The target is interleukin-18-binding protein from a salamander, a member of a family of secreted proteins that capture the cytokine interleukin-18. Every structure and every binding effect described here is computed; nothing has been measured at the bench.

Target sequence: MLLSLGLMLLVAACSGAPSSGSGVFIKFGPKIISPTNRTITPASDAEFQITCQANCSWEDLHLIYWLVNGTFVEDLYPDGRVSEGAPRNVPTRPFFIVESTLSFRSLSIREFRSNFTCVVQDPSGVDNRNFTLRRPPSSPKGLAHFDGNQKSTRLEPM

The binder is an 89-residue minibinder, built mostly from helices.

Starting design: MSVEEIFENIKKRLENMLEQAKQQSPDQEEFFKKLMEKFKKKAEKYLRKVLEESGASEEEIEEQLELAEDLFDEYEEKLKEIFEEAKKQ

Folding the sequences together gives this model.
């Protein structure tokens, strides 16, 4: 698994995009719309979730899923400490919102060193977005745990 | 969407997966097999849904699902051939 999924996705992106210039109703490639920030700071290293949302022009025949360092979540975390919920469709717009939620029962150093990739694909194309986690600021109640980095310099968990 | 259009779009997605796989080293074979299996489950569920909504008999539904299964089996074999050829490099 040394060859990253990012290389595979880059090759797919370079293979050519569908052309769309007509003024009629056409199927657009999927687009990830959330989260907008590529670096996410959990509030603590306890229970945490990331939800990936995408616009799709297909009601069905889409896949949305998470990869951790290029590996399917269930293969890397068979015990379910990190798990992916069933995809959800939200058909409240002219396009379909599809989402997949990555759930963490706890966060360890492993997750703070990992790349989390949301991938969405349908017959019209593919989109992906890479996320990393940044450690939360030191907790006042975290008295027993020192890792040598006690300053919080980020002000934008918006 | 018609059944014929569904099969056309399934095939298009499978062709795209094969093209992506041709660009990968042999250690990616299990990833693509699992991706194809995930897509198969989604596609068969959708095909059944559309056929049920159109009033198809259970016999017709099973026939169409069998055709979809055959199509996925064909592309799983093509995927295997791609990675077998890559190992010869």
């Amino acid at each position: 698994m040394l060859l990253s999924l990012g290389l595979m996705l880059l090759v797919a992106a370079c293979s050519g995009a569908p052309s769309s210039g007509s003024g009629v109703f056409i199927k657009f490639g999927p687009k990830i719309i959330s989260p907008t920030n590529r670096t996410i700071t959990p509030a603590s290293d306890a229970e945490f979730q990331i939800t990936c949302q995408a616009n799709c022009s297909w009601e069905d025949l889409h896949l949305i899923y998470w990869l951790v360092n290029g590996t399917f979540v269930e293969d890397l975390y068979p015990d379910g400490r990190v798990s992916e919920g069933a995809p959800r469709n939200v058909p409240t717009r002219p396009f379909f919102i599809v989402e997949s939620t990555l759930s963490f029962r706890s966060l360890s150093i492993r997750e703070f060193r990992s790349n989390f990739t949301c991938v969405v694909q349908d017959p019209s194309g593919v989109d992906n977005r890479n996320f990393t986690l940044r450690r939360p600021p030191s907790s006042p109640k975290g008295l027993a745990h020192f890792d040598g980095n006690q300053k919080s310099t980020r002000l934008e968990p918006m | 969407m018609s059944v014929e259009e569904i099969f056309e779009n399934i095939k298009k997605r499978l062709e795209n997966m094969l093209e992506q796989a041709k660009q990968q080293s042999p250690d990616q074979e299990e990833f693509f097999k699992k991706l194809m299996e995930k897509f198969k489950k989604k596609a068969e569920k959708y095909l059944r849904k559309v056929l049920e909504e159109s009033g198809a008999s259970e016999e017709e539904i099973e026939e169409q699902l069998e055709l979809a299964e055959d199509l996925f089996d064909e592309y799983e074999e093509k995927l295997k051939e791609i990675f077998e050829e890559a190992k010869k490099q």

The target site combines a greasy strand surface (L63, Y65, L67, with F72 nearby), an acidic patch (E74, D75), a loop running from W58 through D60 to H62, and a second edge at Q121 to V126. In the starting model, the binder's helix 2 covers the first three: F31, L35 and F39 meet the greasy surface, K34 and K38 pair with the acids, and K42, Y46 and K49 reach the D60 loop. Helix 1 lies along the second edge through N9 and R13.

What happens with N9A + K22R? The binder's N9 sits on helix 1 against target W58 and P123, while K22 has no steady contact.

Prediction: this mutant is expected to be a stronger binder, and it becomes the working design. A9 still touches W58 and P123, R22 touches nothing steadily, and the binder's K42 gains a salt bridge with target D60. A small nonpolar side chain plausibly suits W58 and P123 better than a polar amide, though the two substitutions are not separated.

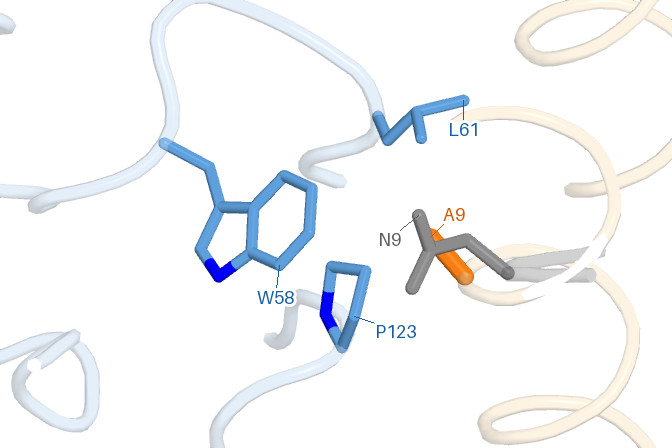
N9A, with the old side chain in gray, the new one in orange and target residues W58, L61 and P123 in blue. The close-ups each come from a single predicted structure, whose polar contacts are dashed; only those that persist from model to model count as bonds in the text.

Can helix 2 take F31L + K38R + F39A + K42Y? In the working design F31 meets target L67 and F72, K38 lies on F72 and pairs with E74, F39 covers L63, and K42 pairs with D60 beside L61 and H62.

Prediction: the mutant is inferior by the score, so the working design stays. L31 keeps only F72, R38 pairs with E84 instead of E74, and A39 and Y42 make only glancing contacts. Lost charge pairing and lost greasy surface may both contribute.

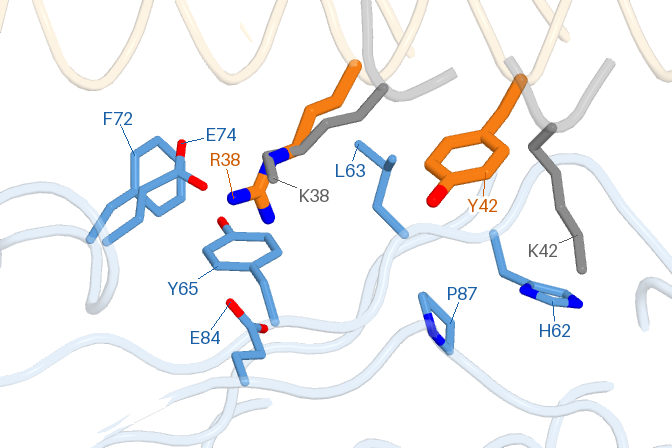
K38R and K42Y beside target residues H62, L63, Y65, F72, E74, E84 and P87.

Does K12R + K38V work any better? K12, on helix 1, only grazes target P123; K38 has the F72 and E74 contacts just described.

Prediction: affinity falls by a large margin, and the working design is kept. R12 settles against P123, but V38 merely brushes L63. Valine carries no charge to answer E74, a likely part of the loss. The binder's L35 also loses F72, and D60 trades its salt bridge with K42 for one with K49.

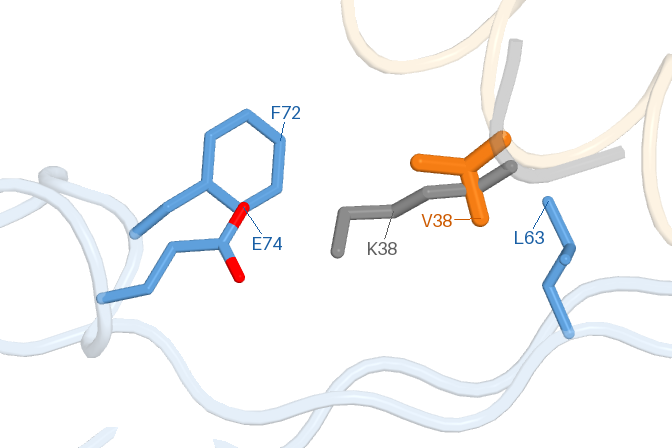
K38V beside target residues L63, F72 and E74.

What about K38S + F39V + Y46T + K49F, all on helix 2? Besides K38 and F39, this alters Y46, which rests on target D60 and L61, and K49, which lightly touches E59.

Prediction: strongly deleterious; the working design is unchanged. The model finds no trustworthy placement for this mutant, so its new contacts cannot be read. The set does remove two positive charges facing an acidic target, which may be part of the problem.

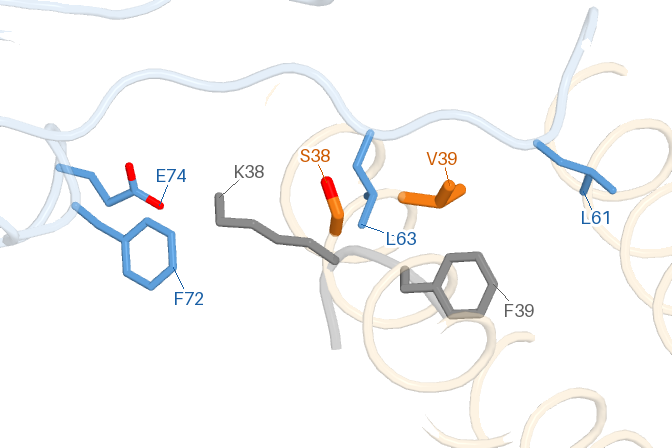
K38S and F39V beside target residues L61, L63, F72 and E74.

Would larger aromatics help, as in F31W + K38Y? F31 touches target L67 and F72, and K38 touches F72 and pairs with E74.

Prediction: a much weaker binder, and the working design remains. Again the modelled pose is too uncertain to interpret. Tryptophan may be too bulky for the F31 position, while tyrosine gives up the lysine's charge; the pair cannot be untangled.

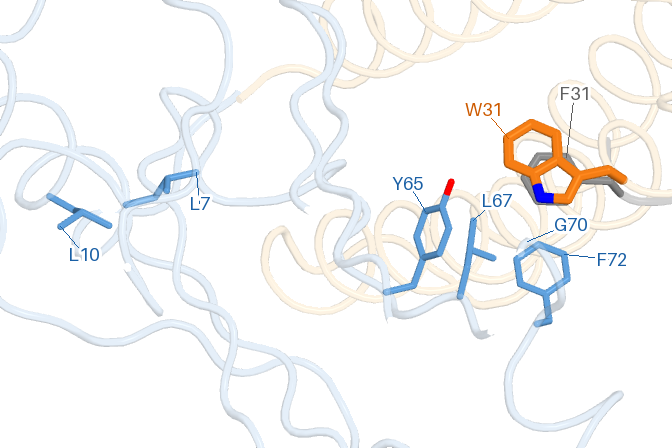
F31W beside target residues L7, L10, Y65, L67, G70 and F72.

How does the interface respond to A9W + R13Y + L35Q + Y46M? A9 touches target W58 and P123, R13 touches Q121, L35 sits on Y65 and F72, and Y46 covers D60 and L61.

Prediction: a large loss, with nothing carried forward. W9 keeps P123 but not W58, Y13 reaches C14 and hydrogen-bonds to Q121, Q35 hydrogen-bonds to Y65 and Q121, and M46 keeps only L61. Those added hydrogen bonds do not rescue the mutant. A polar glutamine in a greasy spot is one plausible cost among four substitutions.

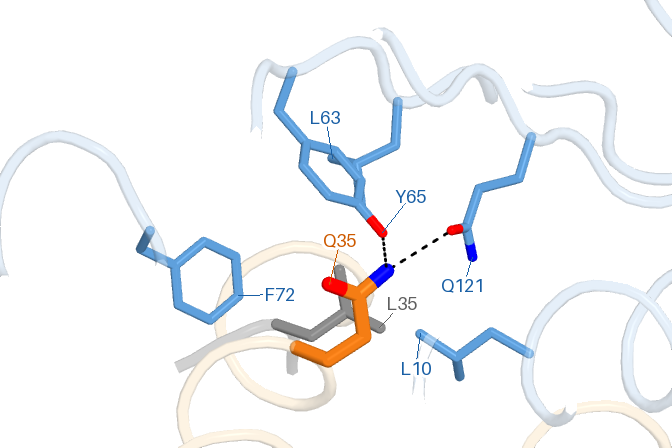
L35Q beside target residues L10, L63, Y65, F72 and Q121.

Now a lone substitution on helix 1: what does N16M do, given that N16 has no steady contact with the target?

Prediction: beneficial, and M16 joins the working design. The methionine reaches target P123 and G125, and the binder's R13 now also touches P123 and hydrogen-bonds to Q121. Because nothing else changes, the predicted gain belongs to this substitution, probably through the new nonpolar contact.

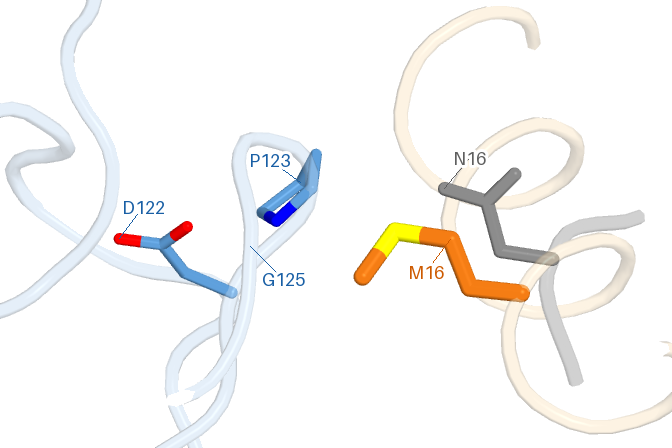
N16M beside target residues D122, P123 and G125.

Another lone substitution, A43Q, tests a helix 2 residue that just grazes target L61. Is there room for a longer polar side chain?

Prediction: far inferior by the score; the working design keeps A43. Q43 makes fuller contact with L61, and the neighboring K42 hydrogen-bonds to H62, but K42 gives up its salt bridge with D60 and its contact with L61. More contact at position 43 appears to come at the expense of a better-placed charge.

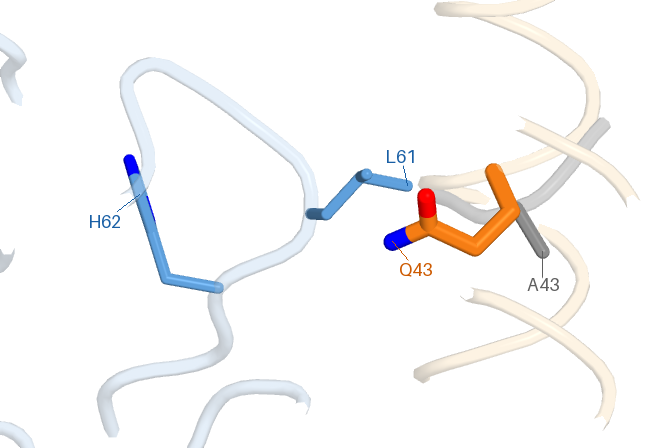
A43Q beside target residues L61 and H62.

Can K34H + K42Y replace two lysines on helix 2? K34 touches target F72 and pairs with both E74 and D75; K42 pairs with D60 and touches L61 and H62.

Prediction: affinity drops heavily, and both lysines stay. H34 still touches F72 and E74 and hydrogen-bonds to D75, while Y42 hydrogen-bonds to the backbone of L61. All three salt bridges are gone, which fits the loss because histidine is usually mostly neutral and tyrosine is uncharged.

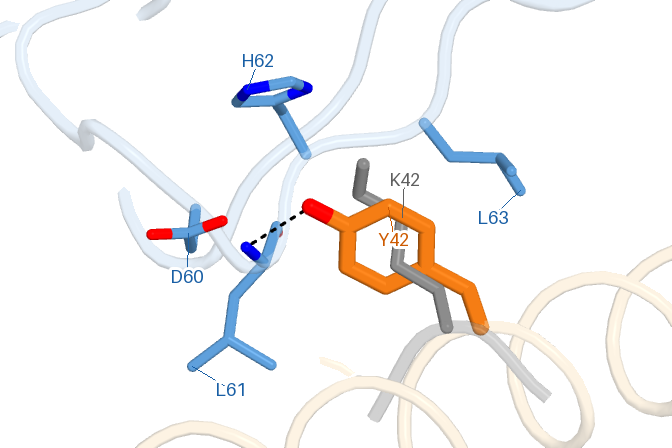
K42Y beside target residues D60, L61, H62 and L63.

What of E15D + Q20E + F32W + K45G, which mostly avoids the interface? Only Q20 comes near the target, grazing V126; the other three have no steady contact.

Prediction: a gain, and all four substitutions enter the working design. E20 now rests on target C14, the binder's I10 reaches L61 and K42 reaches L63, although R13 loses its hydrogen bond to Q121. D15, W32 and G45 still touch nothing steadily. The contacts do not show which substitution matters.

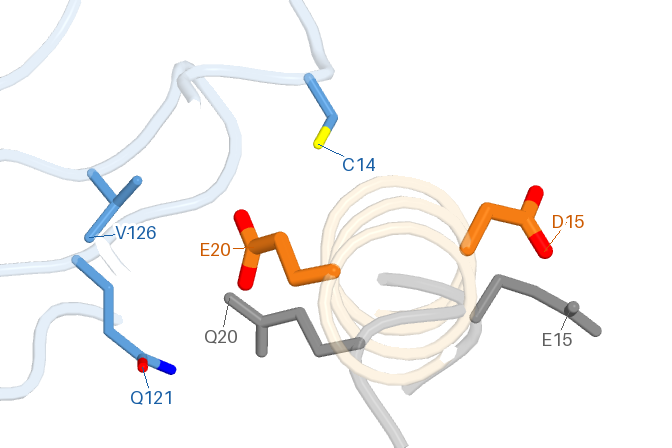
Q20E and E15D beside target residues C14, Q121 and V126.

Does a greasier pair, E20I + W32M, improve on that? E20 sits against target C14, and W32 faces away from any steady contact.

Prediction: a weaker binder, so E20 and W32 remain. I20 only skims M8, and M32 touches nothing. Elsewhere I10 and F39 lose L61, and R13 loses D122. The lost C14 contact may matter, but W32M changes at the same time.

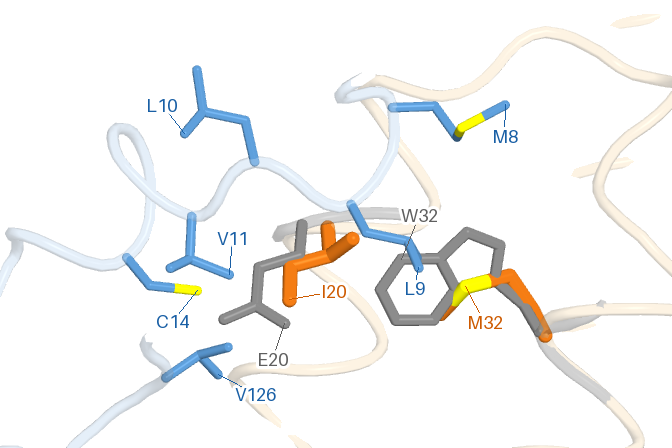
E20I and W32M beside target residues M8, L9, L10, V11, C14 and V126.

Is Q28N, a slight shortening at a helix 2 position without steady target contact, noticed at all?

Prediction: essentially neutral, and the working design is not replaced. N28 also touches nothing. F39 loses its contact with target L61 without a visible penalty, so that contact seems dispensable.

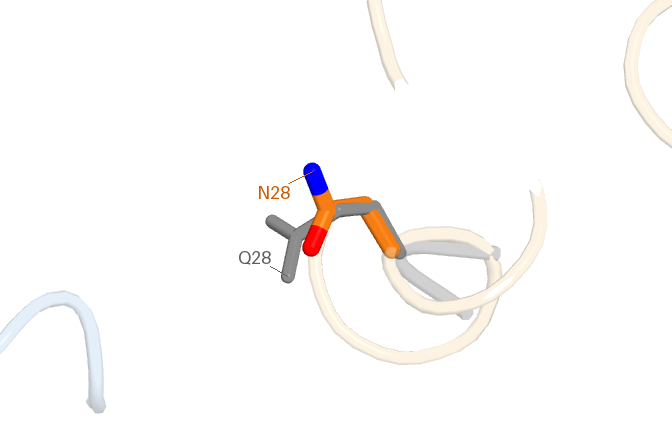
Q28N, with the old binder laid onto the new pose and no target residue close enough to be drawn.

What follows from M16N + Q28R + L35F + K38Y? M16 touches target G125, Q28 touches nothing, L35 sits on Y65 and F72, and K38 pairs with E74 over F72.

Prediction: a severe loss, leaving the working design in place. N16 touches nothing; R28 hydrogen-bonds to the backbone of G70; F35 spreads over L63, Y65 and Q121; and Y38 meets L63 and Y65 and hydrogen-bonds to the backbone of I64. These new contacts do not offset the rest, perhaps because the charge facing E74 is gone.

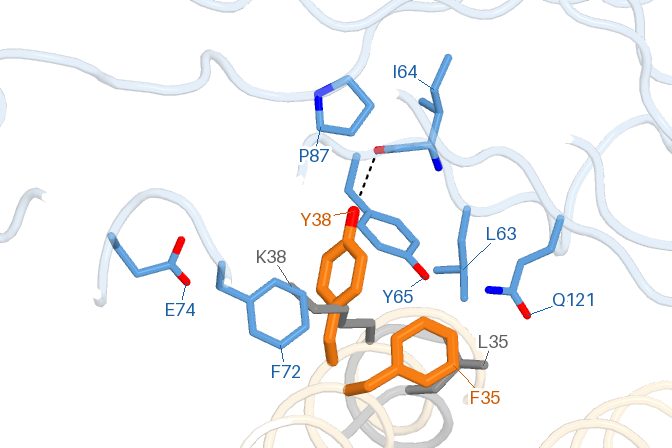
L35F and K38Y beside target residues L63, I64, Y65, F72, E74, P87 and Q121.

Can R13Q + F31L trim two contact residues? R13 touches target Q121, D122 and P123; F31 touches L67 and F72.

Prediction: deleterious, though not among the heaviest losses, and the working design stands. Q13 lets go of Q121, L31 lets go of F72, and D60 is paired with K49 rather than K42. Losing an aromatic ring beside F72 is a reasonable partial explanation.

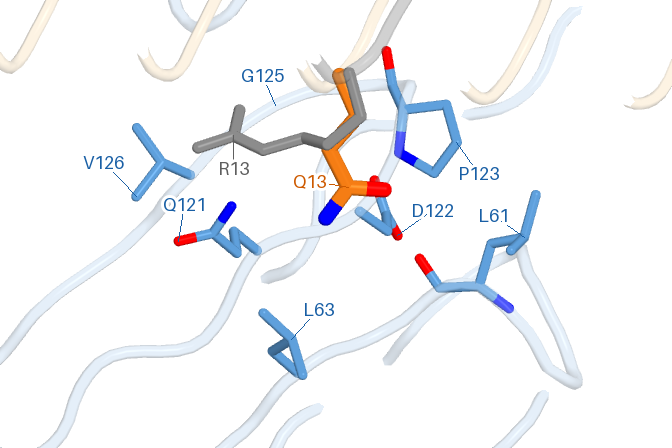
R13Q beside target residues L61, L63, Q121, D122, P123, G125 and V126.

How much does the size of I10, which rests on target L61, matter when I10V is made alone?

Prediction: no real change, so the working design keeps isoleucine. V10 still rests on L61, and F39 again loses L61. Both side chains are nonpolar and similar in shape, which fits the tie.

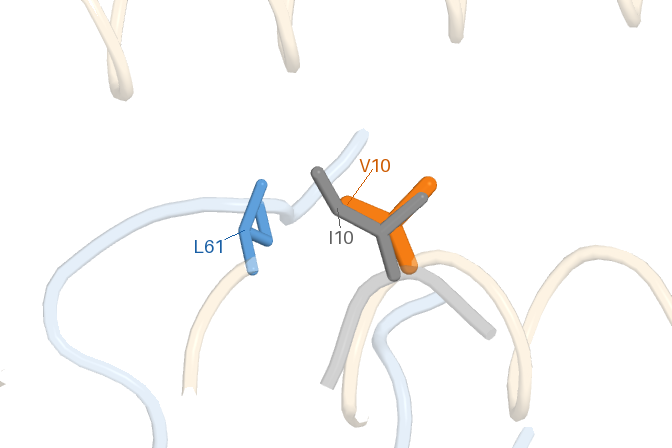
I10V beside target residue L61.

Does extra bulk pay in A9M + I10L + R13Y + F31W? A9 touches target W58 and P123, I10 touches L61, R13 touches Q121, D122 and P123, and F31 touches L67 and F72.

Prediction: a far weaker binder, and none of it is kept. M9 adds L61 to its contacts, and W31 adds L3 and a hydrogen bond to the backbone of G70. Y13 hydrogen-bonds to Q121 but leaves D122, and L10 touches nothing. K12 and M16 lose their contacts as well, so the bulk may be forcing helix 1 out of place.

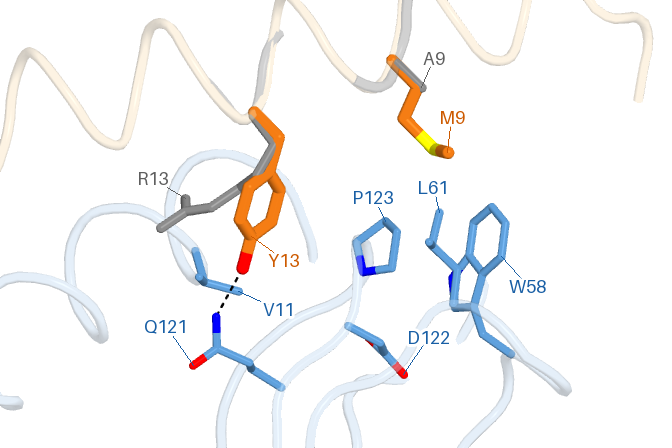
R13Y and A9M, with the old binder laid onto the new pose, beside target residues V11, W58, L61, Q121, D122 and P123.

What about M16V + E19V + Q24A + W32M? M16 touches target G125, Q24 grazes L9 and L10, and E19 and W32 have no steady contact.

Prediction: inferior, with the working design retained. None of the four new side chains holds a steady contact, and I10, R13 and F39 each lose one. Valine is shorter than methionine and may not reach G125, though three other substitutions share the blame.

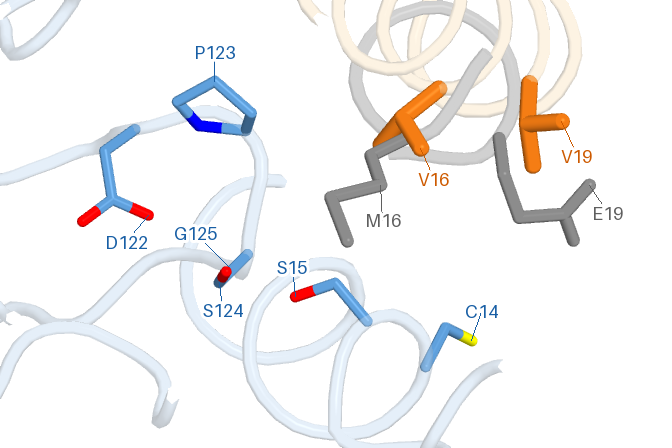
M16V and E19V beside target residues C14, S15, D122, P123, S124 and G125.

Finally, does A9I + L35Y suit the site? A9 touches target W58 and P123, and L35 touches Y65 and F72.

Prediction: affinity falls sharply, and the working design stays as it is. I9 keeps both contacts, while Y35 touches L63, Y65 and Q121 and hydrogen-bonds to Q121 but loses F72. I10, K12 and M16 all lose their target contacts. Larger side chains at both positions may be displacing helix 1.

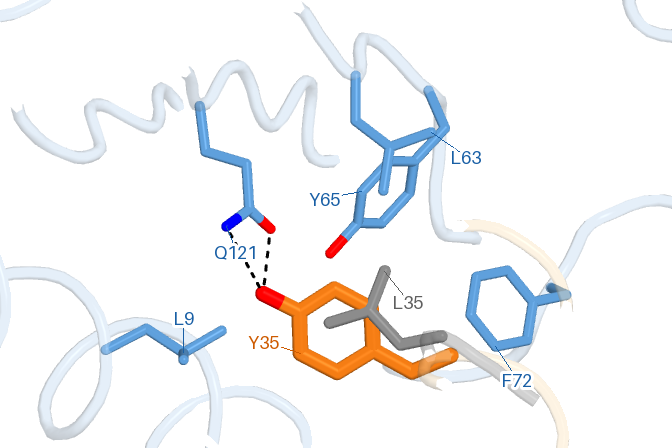
L35Y beside target residues L9, L63, Y65, F72 and Q121.

The best design is therefore the E15D + Q20E + F32W + K45G mutant, which also carries N9A, K22R and N16M. It is predicted to be a far stronger binder than the starting design, with a confidently modelled interface.

Final design: MSVEEIFEAIKKRLDMMLEEARQQSPDQEEFWKKLMEKFKKKAEGYLRKVLEESGASEEEIEEQLELAEDLFDEYEEKLKEIFEEAKKQ

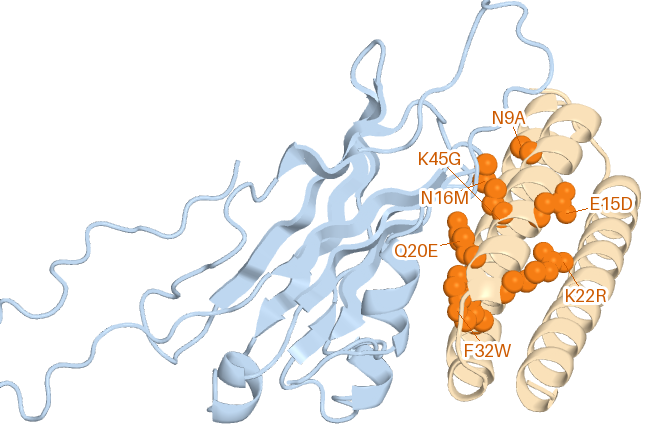
The whole final complex, with the target in pale blue, the binder in pale orange and the side chains that differ from the start as orange spheres.

What does this target want from a binder? The predictions favor a helix 2 that combines grease with positive charge. F31 and L35 cover target L67, Y65 and F72, and neither leucine nor tryptophan at 31, nor glutamine, phenylalanine or tyrosine at 35, appears in a mutant that does better. Lysines at 34, 38 and 42 answer E74, D75 and D60; every mutant that replaces one is predicted to be weaker. F39 and Y46 look worth keeping too, but like most of these positions they are only tested alongside other substitutions.

On helix 1, the predictions favor a small residue at 9 beside W58 and P123, since tryptophan, methionine and isoleucine all appear in much weaker mutants. They favor methionine at 16, where the gain is isolated, and arginine at 13, with less certainty. Position 10 accepts isoleucine or valine against L61.

The things to avoid are uncharged replacements for the lysines facing acids, added bulk at 9 or 35, and a longer polar side chain at 43, where the large loss is isolated. New contacts alone are a poor guide: several mutants gain hydrogen bonds and are still predicted to bind far less well.